# Mutating a minibinder against a RiboL-PSP-HEPN domain protein

A glutamate sits at the very end of a helix on this target, a RiboL-PSP-HEPN domain-containing protein from Alphaproteobacteria. Together with a second glutamate in the following loop, it forms an acidic edge to a site otherwise lined with leucines, alanines and scattered charges. A script tried mutations in a 66-residue minibinder against this site, always building on the running best. Nothing was measured in the lab: the structures and their effects on binding were all computed.

Target sequence: MPISENAGASAVKSPFDDLQIDAALVCEFFGVFGRFEYAMKATIYCTGDRYGNALPHWHELKDRLGQPILDVETDRVAKAIAYLLEEPPKVQMFVHGRAEFMERDLDGENSGVKAIEAAKRVRNNLFHGGKHTPHSPPERDTRLIQASLAIIEACLSVDEALKTEFEQQLI

Starting binder: SFQKLKSVDELIKYVKKNFPSEFFDEFLDAAASYKRKNKKDGELSEEGIKEYLKAAKELIQKYISQ

Structure prediction before any mutation:
């Protein structure tokens, strides 16, 4: 049975009706990234905006962990870095009054910094960019999600304070 | 030896295991750049895959020869 058939069939089509990647994987991705960003804000990887809101400090994460994740021994992590560098996620750009997904090389001092930036792009594209549109094959989206999760795992493996906050029971 | 390896994925694992982190970083960047520059319609051709493998092996050999 479709998961959302009864809820979305009458007035607004559910985005899950056209989802071509595993819904459980997408849910895992959002849960893991949400928890990871909480852990960032609970550690040194927190910054504030001009209104005083706490934000995950991705620049600090890249600066501190880019080189260490290159040294992680796991084949899964090395393959994830390689994939993200070879097949960088697109960036949603504001071009002539509209949002368009554009190919853009990864910037960074090393491949680990580039891989962390790529994982952030995957998160942004799924949260804000509507990966359910026909400009990306589902097997590519699946591979991007899996690689991004491997990068998060690598970051947690090289920063004990971050891992502790990620794994800490909230209540 | 690395010359008998049949894919760039195997070479990535080999370089990671046997070389300093600085070369591994350079190797990943160069291999990624080569692949991006040589894709047609989002993929390498069968000949492009062979040339990619050859180019990756040449990078390793160049490093060893220094």

The binder's second helix made most of the starting contacts, running from the target's Gln67 and Leu70 to that glutamate, Glu86. Its first helix lay beside the target's Asp75. All mutations below are in the binder.

## K16L and D29W

This pair was predicted to weaken binding severely. In helix 1, Lys16 had hydrogen-bonded to the backbone of the target's Leu70 and Val72, while in helix 2, Asp29 had formed a salt bridge with the target's Lys114. Neither new side chain can do those jobs, but the variant had no reliable pose to show which loss mattered.

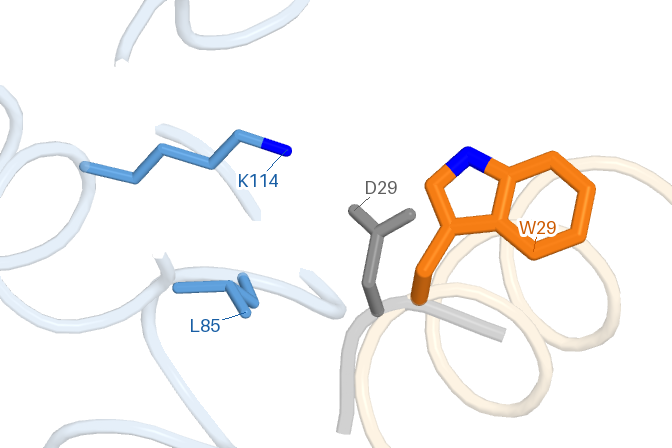
D29W overlaid on the earlier pose near Leu85 and Lys114, with the old side chain gray, the new one orange and target residues blue. In every panel, a dashed line is a polar contact in that particular model; the text follows the consensus of the predictions, so the two can differ.

## D25S

Computed binding went up sharply. Like the aspartate before it in helix 2, Ser25 touched the target's Leu70 and hydrogen-bonded to Ser111, including its backbone. It gave up contact with Asn110, and the binder's Phe24 gained one with Ala78. A small, neutral hydroxyl probably fitted this spot more easily than a carboxylate, which is costly to bury. This became the running best.

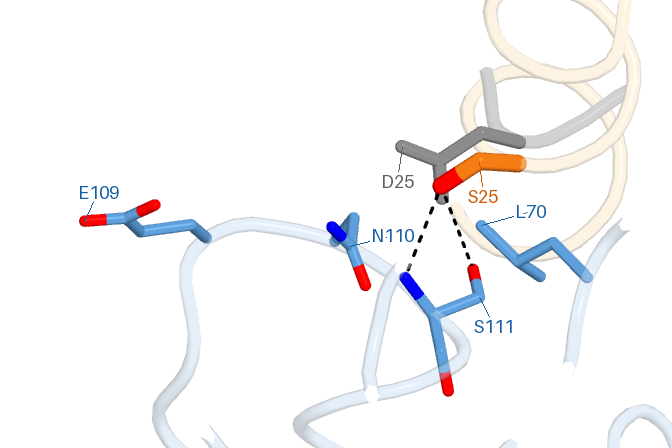
D25S beside the target's Leu70, Glu109, Asn110 and Ser111.

## K16W and R36L

The predicted effect was strongly negative. Lys16's backbone hydrogen bonds were traded for a bulky ring, and Arg36, which had rested against the target's Glu86 and Pro88, lost its length and charge. No dependable pose emerged, leaving either mutation a possible cause.

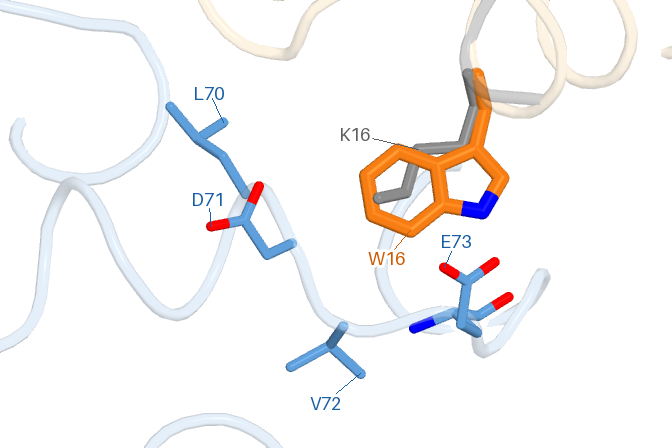
K16W overlaid on the earlier pose near the target's Leu70, Asp71, Val72 and Glu73.

## K16D and A32G

These mutations were predicted to destabilize the complex greatly. Aspartate put a negative charge where Lys16 had approached an acidic stretch of the target. Glycine removed the methyl group that Ala32 had set against the target's Leu85 and Glu86, and may have loosened helix 2. The model could not place this variant with confidence.

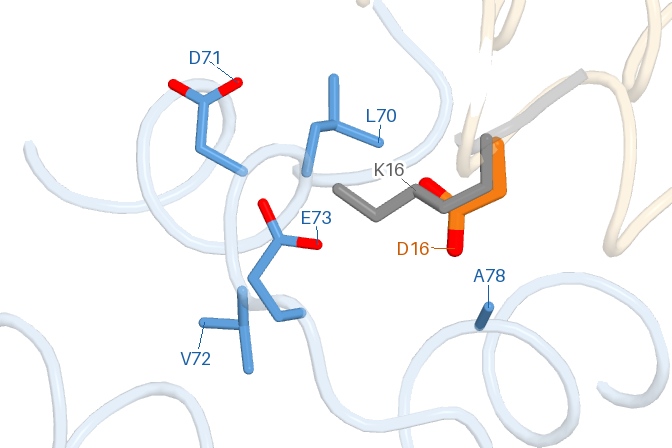
K16D overlaid on the earlier pose near the target's Leu70, Asp71, Val72, Glu73 and Ala78.

## F24Y and K35F

The modelled interaction got weaker. Phe24 had touched the target's Leu70 and Ala78, whereas tyrosine kept only Leu70. Phe35 lay against Glu86 and Glu87 but could not replace the lysine's salt bridge to Glu86. Contacts with the target's Asp71, Asp75 and Ile81 also fell away, suggesting that the disturbance spread.

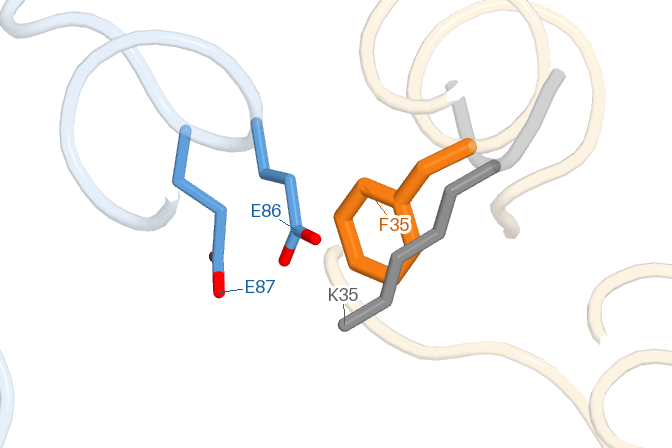
K35F beside the target's Glu86 and Glu87.

## F24Y and D29N

Computed binding fell steeply. Tyrosine added a hydroxyl to a ring in nonpolar surroundings, and asparagine removed the charge that had paired Asp29 with the target's Lys114. Both are plausible costs, though the pose was too uncertain to confirm either.

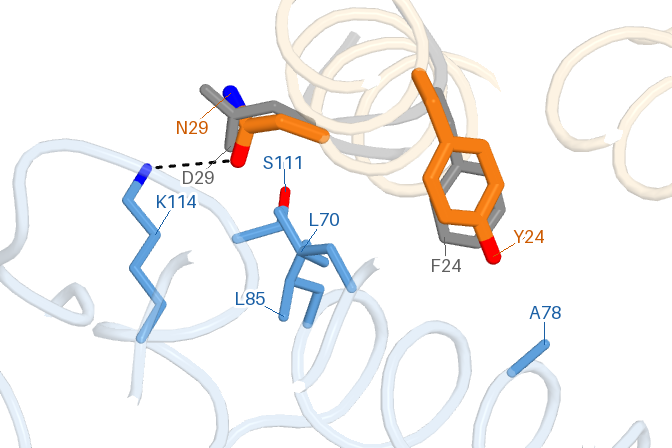
D29N and F24Y near the target's Leu70, Ala78, Leu85, Ser111 and Lys114.

## D9E

Predicted binding was essentially unchanged. Asp9, in helix 1, had made no steady contact, and the longer glutamate reached the target's Lys79 to form a salt bridge. Exposed ion pairs compete with water, which may explain the lack of benefit. The mutation was not kept.

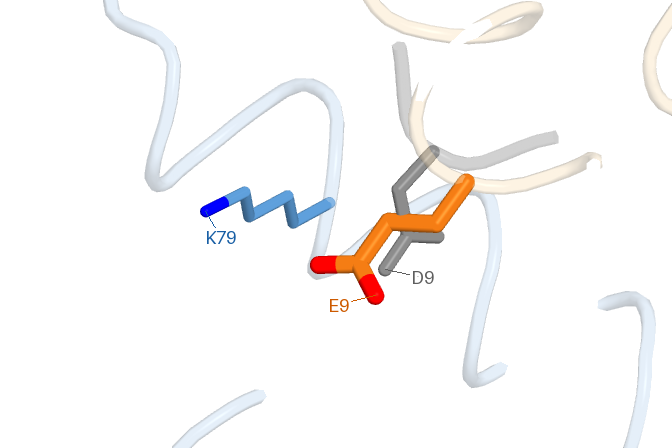
D9E beside the target's Lys79.

## D29S and K35R

This variant was predicted to weaken binding considerably. Ser29 hydrogen-bonded to the target's Ser111 in place of the salt bridge with Lys114. Arg35 still touched Glu86, but its salt bridge moved to Glu87. The new pairings apparently did not make up for the old, though their separate effects are unknown.

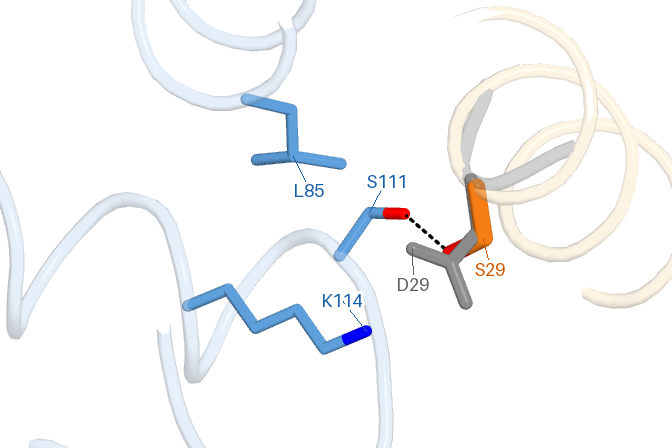
D29S near the target's Leu85, Ser111 and Lys114.

## K13V

The predicted effect was positive. Lys13, in helix 1, had formed a salt bridge with the target's Asp75 but also sat close to the like charge of Lys79. Valine kept touching Asp75 without any charge, while the binder's Ile12 and Lys16 gained contacts with Ala82 and Ala78, respectively. Relief from repulsion and closer packing may have outweighed the lost bridge. K13V joined the running best.

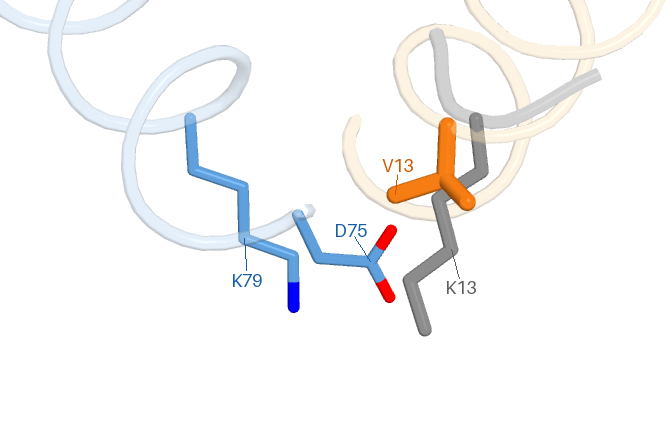
K13V beside the target's Asp75 and Lys79.

## S25E and D29E

The modelled interaction got much weaker. Glu29 preserved the salt bridge to the target's Lys114, but Glu25 touched Asn110 and kept only part of serine's hydrogen bonding with Ser111. The binder's Ser21 also lost Gln67, and Phe24 lost Leu70. The longer side chains may have pushed helix 2 out of position.

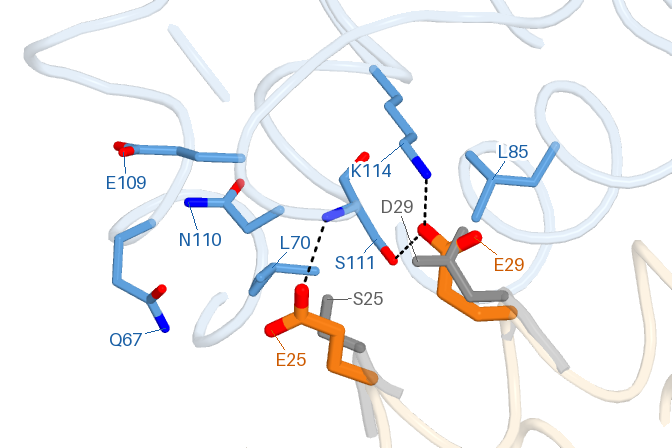
S25E and D29E among the target's Gln67, Leu70, Leu85, Glu109, Asn110, Ser111 and Lys114.

## K16S and L28A

Together these were predicted to stabilize the complex. Lys16 had contacted the target's Leu70 backbone and Ala78, while Ser16 only grazed Glu73 and Ala78. In helix 2, Leu28 had rested on Ile81, Ala82 and Ser111, while Ala28 just brushed Leu85 and Ser111. The binder's Phe24 now reached Ile81, so trimming may have let the ring settle in. Both mutations were carried forward, and Lys16 was evidently dispensable in this setting.

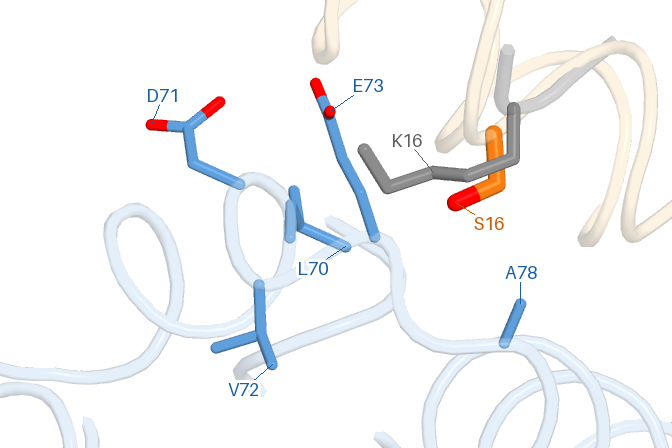
K16S near the target's Leu70, Asp71, Val72, Glu73 and Ala78.

## V13E and S21G

Computed binding dropped a long way, and no trustworthy pose remained. Val13 had lain against the target's Asp75 and Lys79, where glutamate risked repelling the aspartate. Glycine removed the hydroxyl with which Ser21, at the start of helix 2, had hydrogen-bonded to the target's Gln67 and Asp71.

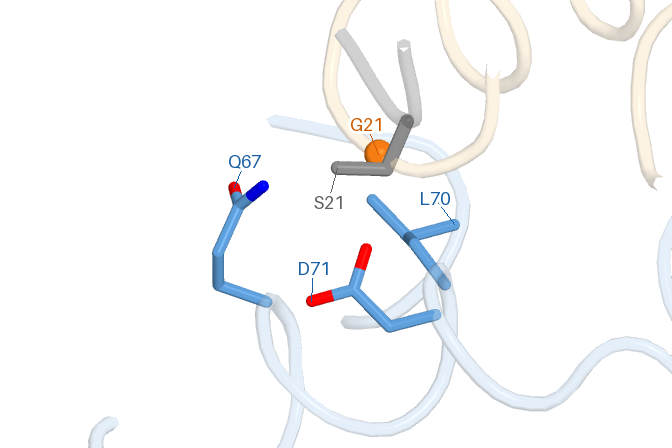
S21G beside the target's Gln67, Leu70 and Asp71.

## D9E and A55M

This combination was predicted to strengthen binding. Glu9 lay against the target's Lys79, where Asp9 had made no lasting contact. Position 55, in helix 3, had no steady contact as either alanine or methionine, so the interface offered little explanation for the gain. The pair entered the running best.

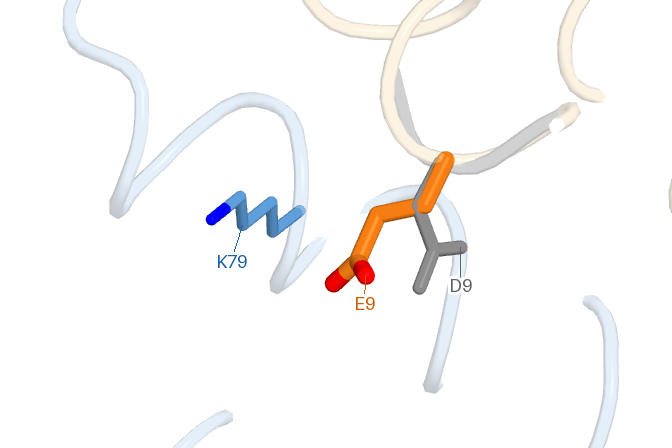
D9E next to the target's Lys79.

## D29W and Y52N

The predicted effect was heavily negative, with no convincing pose. Tryptophan removed Asp29's salt bridge to the target's Lys114 and added considerable bulk. Tyr52, in helix 3, had only skimmed the target's Glu86, although replacing it could have disturbed the binder's own fold.

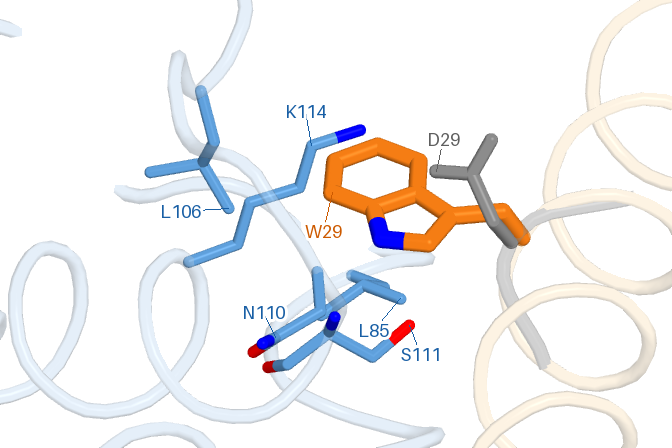
D29W overlaid on the earlier pose near the target's Leu85, Leu106, Asn110, Ser111 and Lys114.

## E9D

Computed binding held about steady. Returning to aspartate removed the contact with the target's Lys79, while the binder's Lys39 gained a salt bridge with Glu86. This hinted that the previous gain owed more to Met55, perhaps through the binder's internal packing. The running best kept Glu9.

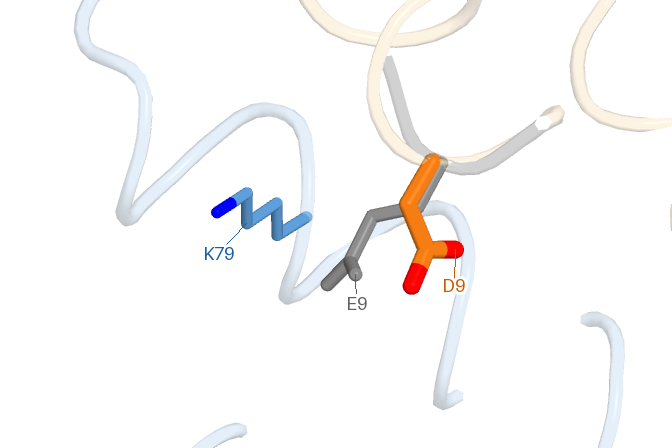
E9D beside the target's Lys79.

## I12F

The modelled interaction stayed much the same. In helix 1, Ile12 had covered the target's Ala78 and Ala82, whereas phenylalanine touched only Ala82. New salt bridges to the target's Arg143 and Glu87 may have offset contacts lost by the binder's Ser25 and Ala32. Ile12 stayed.

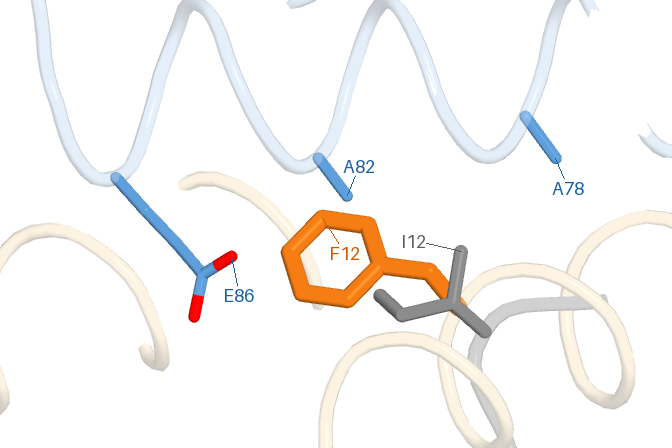
I12F near the target's Ala78, Ala82 and Glu86.

## V13K and F24Y

These mutations were predicted to destabilize the complex markedly. Replacing Val13 restored a positive charge near the target's Lys79, and tyrosine brought a hydroxyl to where Phe24 had nestled against Leu70, Ala78 and Ile81. With no reliable pose, both explanations remained tentative.

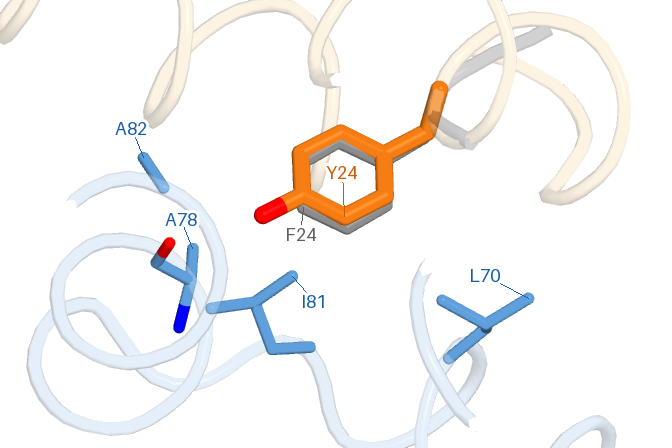
F24Y overlaid on the earlier pose near the target's Leu70, Ala78, Ile81 and Ala82.

## K35Q

This single mutation was predicted to weaken binding greatly. Glutamine still touched the target's Glu86, but offered a neutral hydrogen bond where lysine had made a salt bridge. Farther along helix 2, Ser25 lost its Leu70 contact and its backbone hydrogen bond to Ser111. The charge at position 35 therefore seemed to help seat the whole helix.

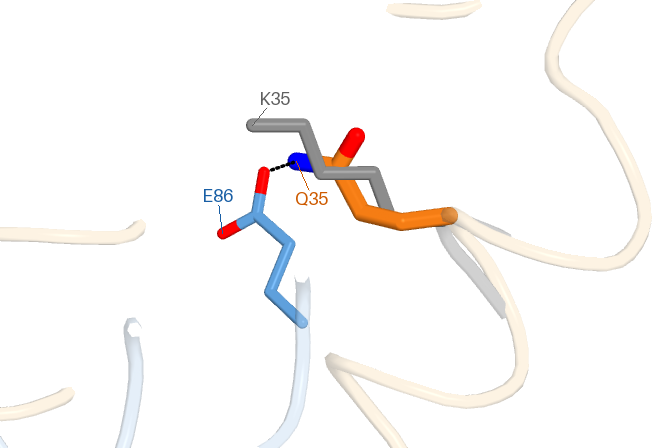
K35Q beside the target's Glu86.

## The final design

The best design overall carried D9E, K13V, K16S, D25S, L28A and A55M. Its computed binding was far stronger than the starting binder's, and its interface was predicted with confidence.

Final binder: SFQKLKSVEELIVYVSKNFPSEFFSEFADAAASYKRKNKKDGELSEEGIKEYLKMAKELIQKYISQ

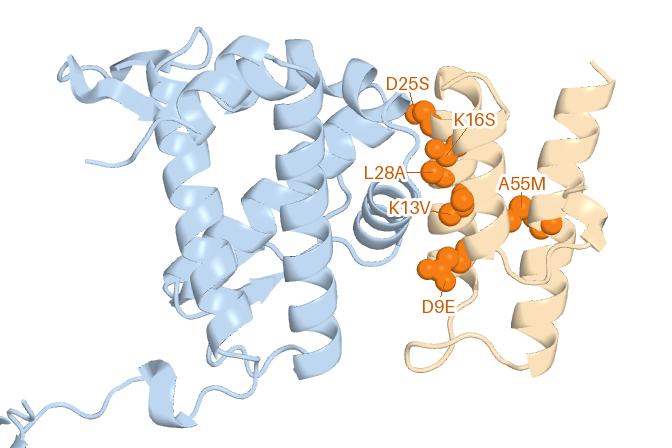
The final complex, with the target pale blue, the binder pale orange and side chains that differ from the start as orange spheres.

## What this target wants

The predictions favored a second helix with charged anchors and a close-fitting nonpolar patch. The clearest anchor was Lys35, paired with the target's Glu86 and backed by Arg36 and Lys39 along the same acidic edge. Asp29 opposite the target's Lys114 also looked worth keeping: every variant that replaced it fared much worse, though each carried another mutation.

Phe24 covered the target's Leu70, Ala78 and Ile81, with Ile12 on Ala78 and Ala82, and Ala32 on Leu85. Small, neutral residues suited the surrounding positions: serine at 21 for Gln67 and Asp71, serine at 25 for Ser111, and valine at 13 between Asp75 and Lys79. Ser16 and Ala28 were favored as a pair, while position 9 accepted either acid.

The predictions argued against an acidic side chain at 25, lysine at 13 and loss of the positive charge at 35. Tyrosine at 24, glycine at 21 or 32, and leucine, tryptophan or aspartate at 16 were also disfavored, though only ever tested alongside other mutations.